Researcher: How does a binder cover exposed leucines on a helical surface while also satisfying the charged and polar side chains around them? That is the problem at this site on a bacterial sulfurtransferase of the TusA family.

The target sequence is: MKTLKMDIRGQVCPSSLLLVLREINRQHRDLIAGHLRMVILTDNRDATGTVPEAVRNMGVDAVVEKVGGYYRITTQQLKH

The starting nanobody is: EVQLVESGGGLVQAGESLRLSCAASGSTSSIFMWGWYRQPPGKQREGVAAIIGNDLIIYAESVKGRFAISKANAKNTVYLQMNSLRPEDTAVYYCKVMKGGEDYWGQGTQVTVSS

Backbone model:
Amino acid sequence: MKTLKMDIRGQVCPSSLLLVLREINRQHRDLIAGHLRMVILTDNRDATGTVPEAVRNMGVDAVVEKVGGYYRITTQQLKH
Amino acid sequence: EVQLVESGGGLVQAGESLRLSCAASGSTSSIFMWGWYRQPPGKQREGVAAIIGNDLIIYAESVKGRFAISKANAKNTVYLQMNSLRPEDTAVYYCKVMKGGEDYWGQGTQVTVSS
């Protein structure tokens, strides 16, 4: 399994969020198959709702962790 | 393969409204995202609004409260209602669809807002 890290801390929305969504779409087959995990670092609370919901719309799950002064969003295969 | 056709652009006065439409044809099932982007004169293309799935909506801060994105699933069409237009909203507006790992773009429609 490979990991793709995207660090968008300090970047403005919605441009940074739209770039994450574009990458999620580009990687969707590998994300669904469990060959790829994405890790997104953001200091924007809105992304912690939007990114997990977006990947769930394509059959992938995500977990959010608060890490000091920022958030880490990690994709994982959707159970069920 | 998705084909997108925008319409509804034009020349308006500041404070007026326009409604853009983007009709999709081709393989339009399972679309991940419908979006509107714009390219102001001499600037890079920027995101304006998007619908992810059926009901997750995001907006650029500069248009919140003035612009509204919506879609009509039966028509495979997404709309951008633009109210309280300002000269800085002047741009070519593009429809975008993300599906199946690909980006699909429309041809763009010019919106010009005069003071």
């Amino acid at each position: 399994m490979k990991t793709l890290k995207m660090d968008i801390r300090g970047q403005v929305c919605p441009s940074s969020l739209l770039l994450v969504l574009r990458e999620i779409n580009r990687q969707h087959r590998d994300l669904i198959a469990g060959h790829l995990r994405m890790v997104i670092l953001t200091d924007n609370r809105d992304a912690t709702g939007t990114v997990p919901e977006a990947v769930r719309n394509m059959g992938v799950d995500a977990v959010v962790e608060k890490v000091g002064g920022y958030y880490r969003i990690t994709t994982q295969q959707l159970k069920h | 393969e998705v084909q997108l056709v925008e319409s509804g652009g034009g020349l308006v006065q500041a404070g007026e409204s326009l409604r853009l439409s983007c009709a999709a044809s081709g393989s339009t099932s399972s679309i991940f995202m419908w979006g509107w982007y714009r390219q102001p004169p001499g600037k890079q293309r920027e995101g304006v609004a998007a619908i992810i799935g059926n009901d997750l909506i995001i907006y650029a801060e500069s248009v919140k409260g003035r612009f509204a994105i919506s879609k009509a699933n039966a028509k495979n069409t997404v709309y951008l209602q633009m109210n309280s237009l300002r000269p800085e909203d002047t741009a070519v507006y593009y429809c975008k669809v993300m599906k199946g790992g690909e980006d699909y773009w429309g041809q763009g429609t010019q919106v010009t807002v005069s003071s």

Modeller: The structures are computed, and every effect on binding reflects a prediction model's assessment of the interface, not a measurement. Numbering runs sequentially along each chain, without an antibody scheme.

Researcher: Binder F32, in CDR1, lies against target L21, I24, N25, A54 and M58. In CDR3, the backbone of E102 hydrogen-bonds to target N25. What do F32N and E102M do together?

Modeller: The candidate comes out far behind the start in the prediction, with no reliable placement on the target. Putting a small amide against a mostly hydrophobic patch is a plausible cause, though the changes cannot be separated.

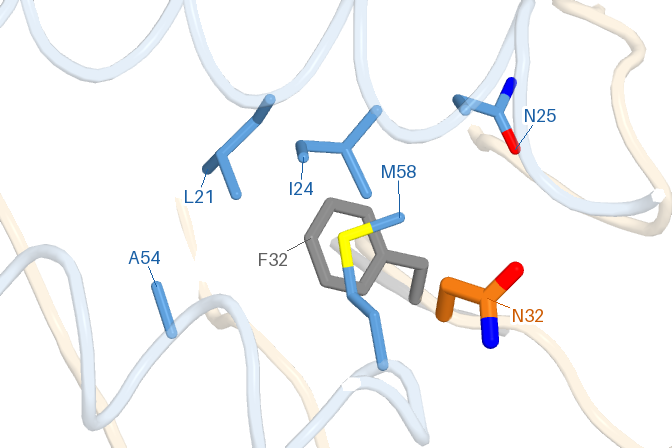
F32N beside target L21, I24, N25, A54 and M58, with the old side chain gray, the new one orange and target residues blue. Dashes in these pictures mark polar contacts in a single prediction; some don't hold up in repeat predictions, and the text doesn't count them.

Researcher: What about F32L on that patch, with G53L in CDR2, where the glycine grazes target N57?

Modeller: The predicted effect is negative. L53 reaches target E53 and N57, but L32 keeps only target A54. Leucine probably covers too little of the surface that the ring spans.

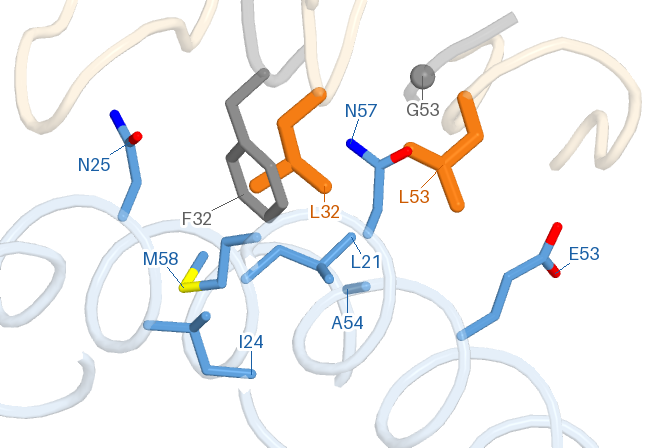
F32L and G53L with target L21, I24, N25, E53, A54, N57 and M58.

Researcher: Suppose that glycine changes through G53Y, alongside D103Q in CDR3, where the aspartate forms a salt bridge with target R22.

Modeller: This is predicted to impair binding severely. No dependable pose emerges, so the lost charge pair and crowding by tyrosine are only possible explanations.

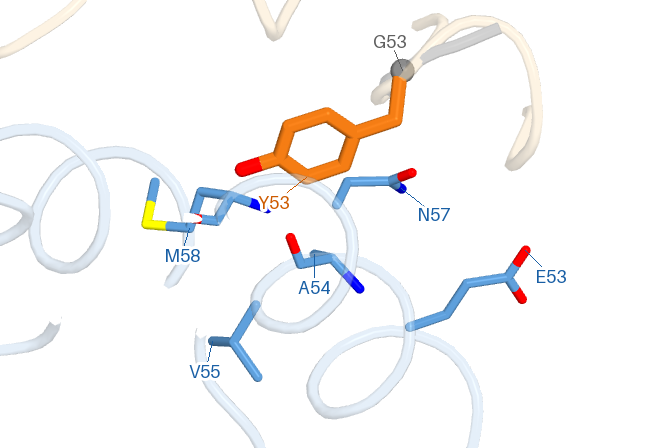
G53Y laid onto the earlier pose, near target E53, A54 and N57.

Researcher: Binder D55 sits near the like charge of target E53, and the G101 backbone bonds to target N25. How do D55L and G101S fare?

Modeller: The candidate is predicted to bind much more weakly, and its position is uncertain. Any relief of repulsion seems outweighed, perhaps because CDR3 needs a backbone shape that glycine adopts easily.

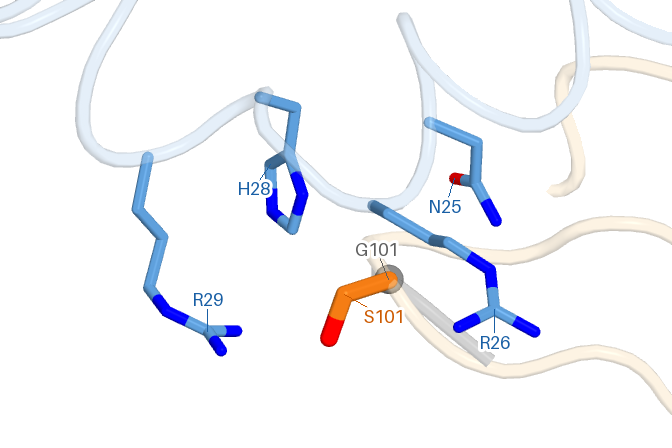
G101S laid onto the earlier pose, near target N25, R26, H28 and R29.

Researcher: And F32V at the hydrophobic patch, with A50S in CDR2, where alanine only brushes target L18?

Modeller: The predicted effect is strongly negative, leaving no trustworthy pose. Valine may be too short to replace the ring, and serine adds polarity beside a target leucine.

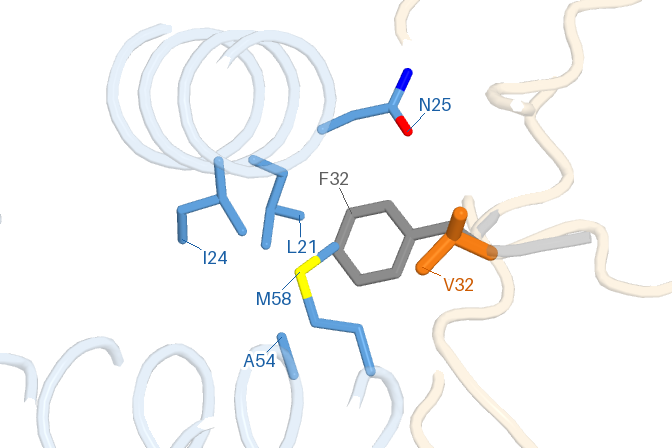
F32V laid onto the earlier pose, facing target L21, I24, N25, A54 and M58.

Researcher: What does E102R do alone, given the glutamate's backbone bond to target N25?

Modeller: It comes out about level in the prediction, so the start remains the running best. R102 keeps the bond, and a backbone contact presumably cares little about side-chain charge.

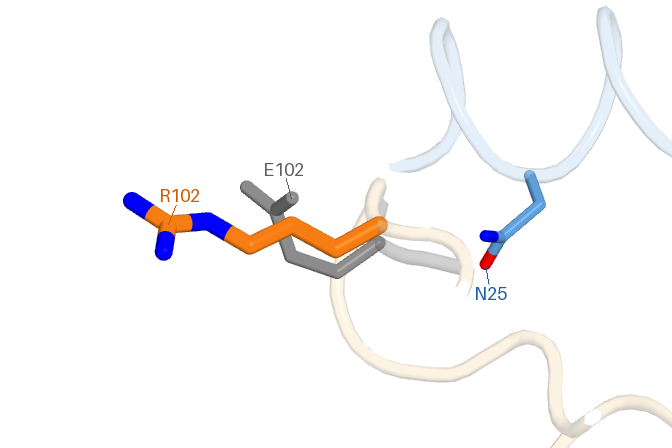
E102R beside target N25.

Researcher: In CDR1, M33 scarcely reaches target L18, while L56 in CDR2 rests on target T50 and E53. What happens with M33F and L56R?

Modeller: The candidate is predicted to bind more tightly, and both changes enter the running best. F33 lies against target L18 and L21, and R56 against target G49 and E53. Binder F32 trades target L21 for N57, while binder I52 adds target T50 and E53. The new ring plausibly covers the leucines better, and arginine suits an acidic neighbour, but neither change can take sole credit.

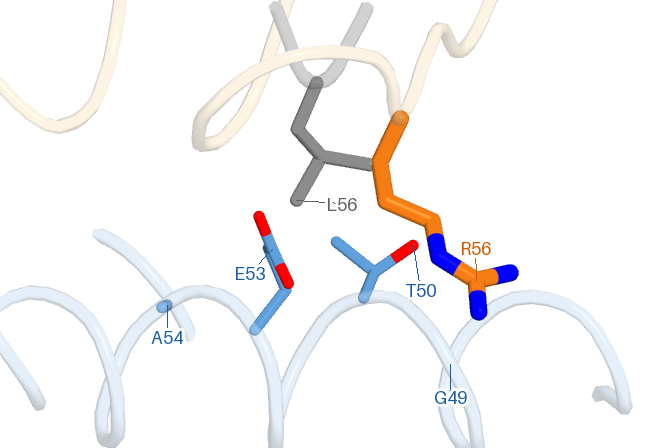
L56R with target G49, T50, E53 and A54.

Researcher: Binder I52, in CDR2, now touches target L21, T50, E53 and A54. What if I52L accompanies R56L, removing the arginine beside target G49 and E53?

Modeller: That pair comes out behind the running best in the prediction. L52 retains only target L21, and L56 touches only target T50. Binder N54 also loses its backbone bond to target E53, so a looser hold around that glutamate may be responsible.

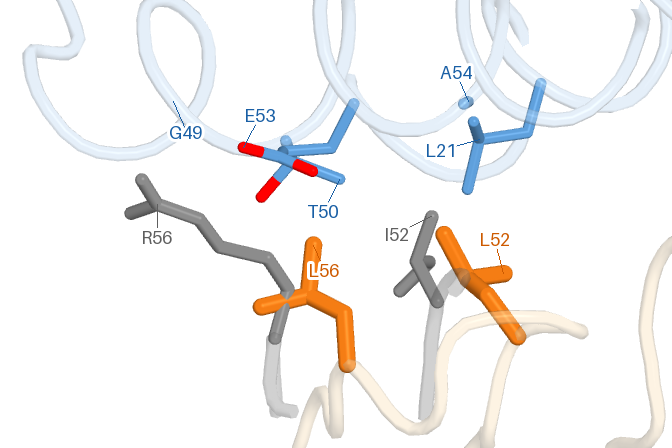
I52L and R56L with target L21, G49, T50, E53 and A54.

Researcher: Binder K96, in CDR3, makes marginal contact with target R22, another positive residue. What is the effect of K96Q?

Modeller: It is predicted to impair binding. Q96 stays marginal, while binder R56 gains target T50, binder I52 loses target E53 and binder I58 loses target L17. The local contacts do not explain the result, which may reflect a shift elsewhere.

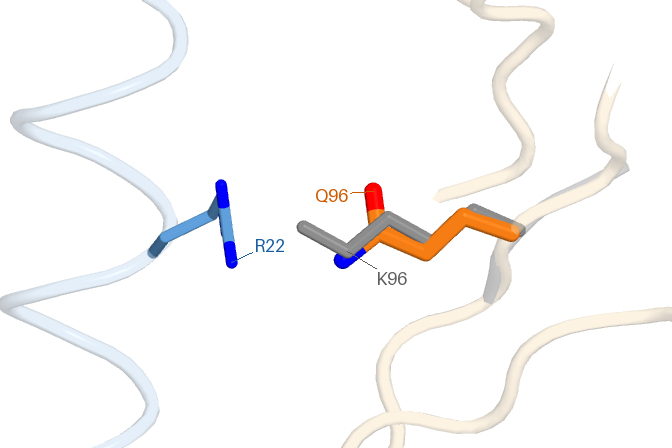
K96Q beside target R22.

Researcher: Consider I52F, replacing the isoleucine against target L21, T50, E53 and A54, with Y59G, whose tyrosine skims target P14.

Modeller: The prediction puts this candidate far behind. F52 keeps only target L21 and T50, and G59 still skims target P14. Binder F32 loses target M58, and binder R56 no longer rests on target E53. The ring may displace its neighbours, or removing tyrosine may unsettle CDR2.

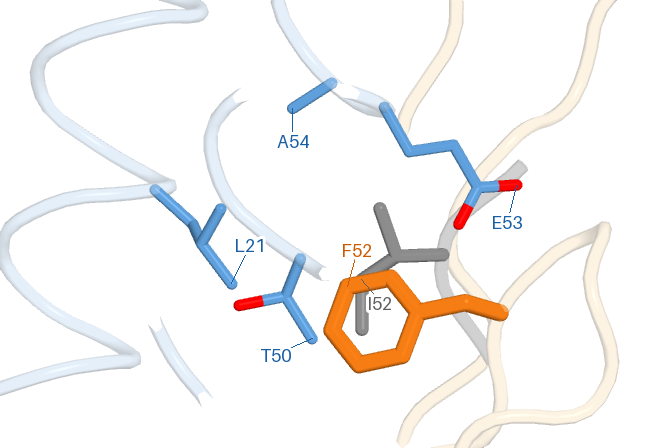
I52F with target L21, T50, E53 and A54.

Researcher: Binder I58 sits against target L17 and L18. How does I58L fare with G101K, at the glycine bonded to target N25?

Modeller: Much weaker binding is predicted, with no well-defined pose. Leucine's different branching may fit poorly, or, as suspected with G101S, the loop may need its glycine.

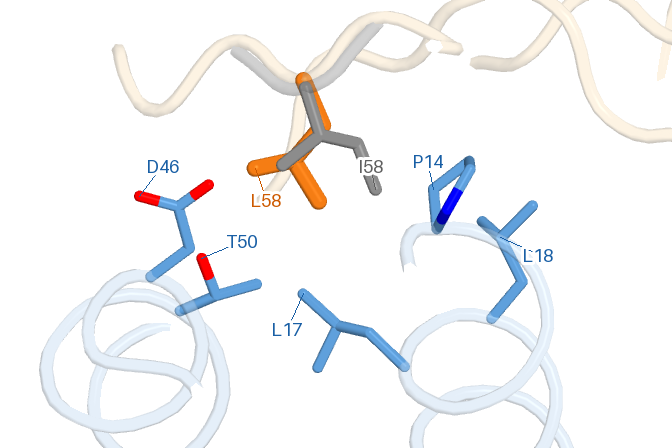
I58L laid onto the earlier pose, near target P14, L17, L18 and T50.

Researcher: What about I52W, at that same isoleucine between target L21 and E53, with G100Y, where the CDR3 glycine lightly touches target N25 and H28?

Modeller: The predicted effect is large and negative, and the binder cannot be placed reliably. Either bulky ring could exceed the available room.

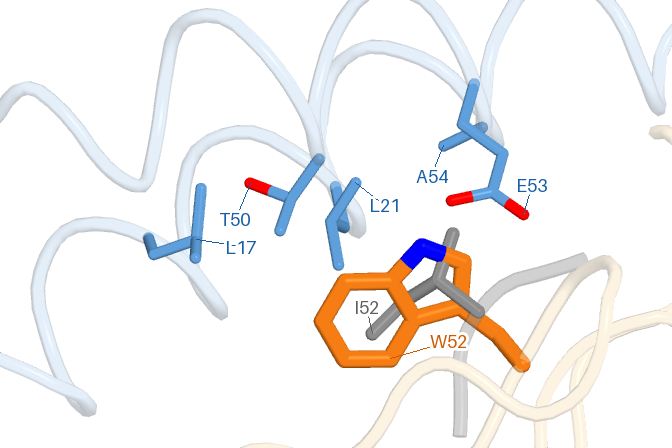
I52W with target L17, L21, T50, E53 and A54.

Researcher: And G100P alone, at that glycine near target N25 and H28?

Modeller: It comes out ahead in the prediction and joins the running best. P100 nestles against target H28 and M58, and the backbone of binder K99 gains a hydrogen bond to target N25. Binder R56 also bonds to the target G49 backbone and touches target T50. Proline probably adds a compact nonpolar surface while holding the loop in a useful shape.

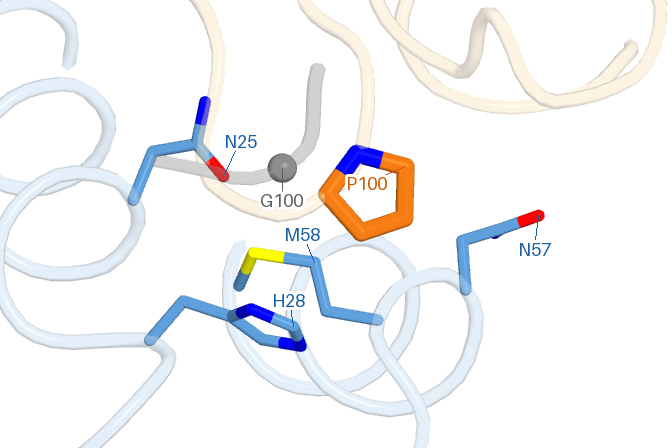
G100P with target N25, H28, N57 and M58.

Researcher: Binder F32 now covers target N25, A54, N57 and M58, and binder D55 remains near target E53. What do F32L and D55E give?

Modeller: They are predicted to impair binding greatly. L32 holds only target M58, and E55 hardly meets target E53. Binder R56 loses its bond to target G49, and binder M98 leaves target R22. Reduced coverage at binder position 32 again seems likely, although D55E may contribute.

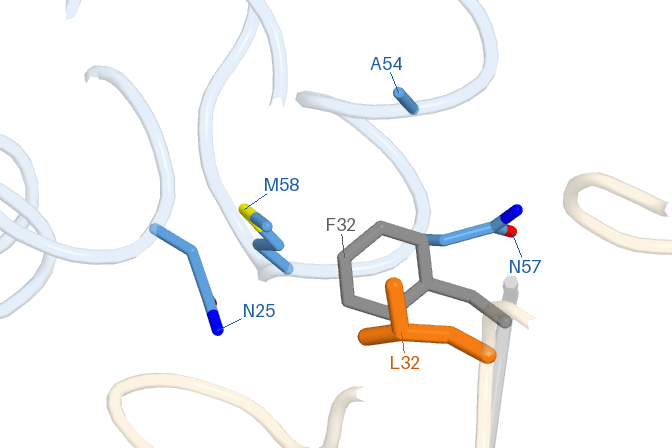
F32L with target N25, A54, N57 and M58.

Researcher: In the running best, I52 contacts target L21, T50 and A54. What if I52M comes with E102R, at the backbone link to target N25?

Modeller: This candidate falls far behind in the prediction. M52 keeps those contacts and adds target E53, and R102 keeps its link. However, binder R56 loses its bond to target G49, and binder I58 loses target L18. Since E102R alone is neutral in the starting design, methionine or the combination may be responsible, but the contacts poorly explain so large a drop.

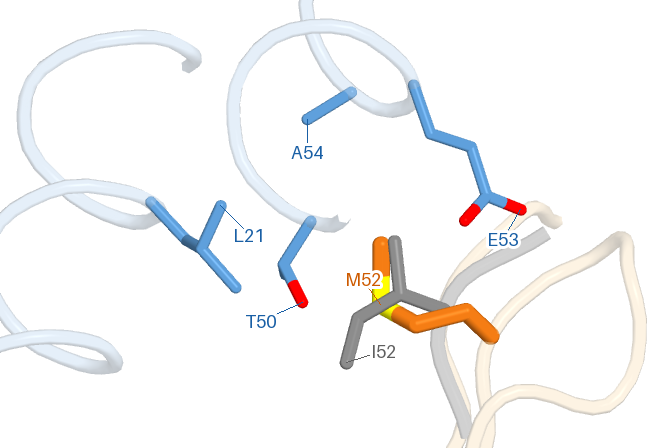
I52M with target L21, T50, E53 and A54.

Researcher: Take I52S at the same isoleucine, plus G101N at the glycine whose backbone bonds to target N25.

Modeller: The pair is predicted to bind far more weakly. Binder S52, G53 and N54 all gain hydrogen bonds to target E53, and N101 adds one to target H28 while keeping its backbone bond. Those bonds may fail to repay the loss of nonpolar packing or of glycine's flexibility, since polar groups must shed water to pair up.

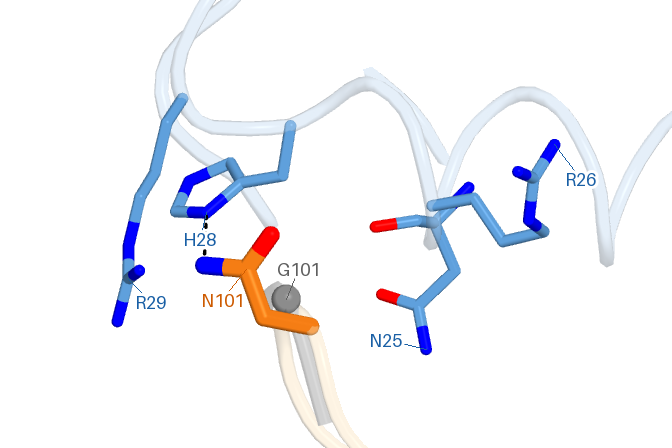
G101N with target N25, R26, H28 and R29.

Researcher: How about I52M, replacing the isoleucine on target L21, T50 and A54, with N54S, where the binder backbone bonds to target E53?

Modeller: These changes are predicted to improve binding, and both are carried forward. M52 lies against target T50 and E53. S54 bonds to that glutamate through both backbone and side chain, and the binder G53 backbone joins in. Binder I58 trades target L18 for T50, while binder R56 loses its bond to target G49 and binder M98 leaves target R22. Given the opposite outcome of I52M with E102R, methionine's value seems to depend on context. The small serine may let CDR2 close around the glutamate while methionine preserves nonpolar contact.

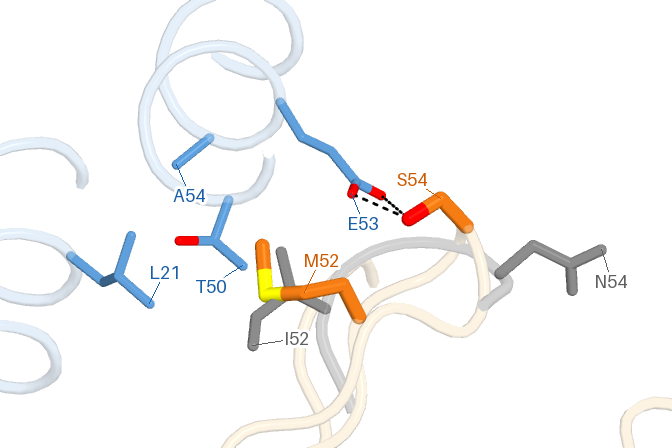
I52M and N54S with target L21, T50, E53 and A54.

Researcher: Which design is best overall?

Modeller: The one carrying M33F, I52M, N54S, L56R and G100P. It comes out far ahead of the start in the prediction, with a confidently modelled interface.

Its sequence is: EVQLVESGGGLVQAGESLRLSCAASGSTSSIFFWGWYRQPPGKQREGVAAIMGSDRIIYAESVKGRFAISKANAKNTVYLQMNSLRPEDTAVYYCKVMKPGEDYWGQGTQVTVSS

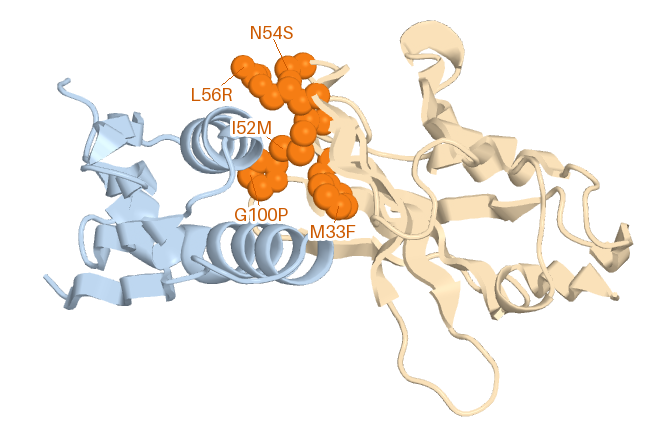
The final complex, with the target pale blue, the binder pale orange and side chains that differ from the start as orange spheres.

Researcher: What does this target want from a binder?

Modeller: The predictions favor aromatic cover from CDR1, with F32 over target A54 and M58, and F33 over target L18 and L21. Binder Y37, I58, A60 and M98 extend that cover across target P14, L17, L18 and L21.

Around target E53, they favor a flexible nonpolar M52 paired with a small hydrogen-bonding S54, plus R56, which forms a salt bridge to it in the final model. In CDR3, they favor compact P100 against target H28, with the backbones of K99, G101 and E102 and the side chain of D103 bonding to target N25.

They disfavor candidates that shrink binder F32, put aromatic rings or serine at position 52, enlarge G53 or replace G101, though all that evidence comes from paired changes. K96Q is unfavorable alone. Removing a nearby like charge or adding hydrogen bonds is no guarantee of tighter predicted binding here.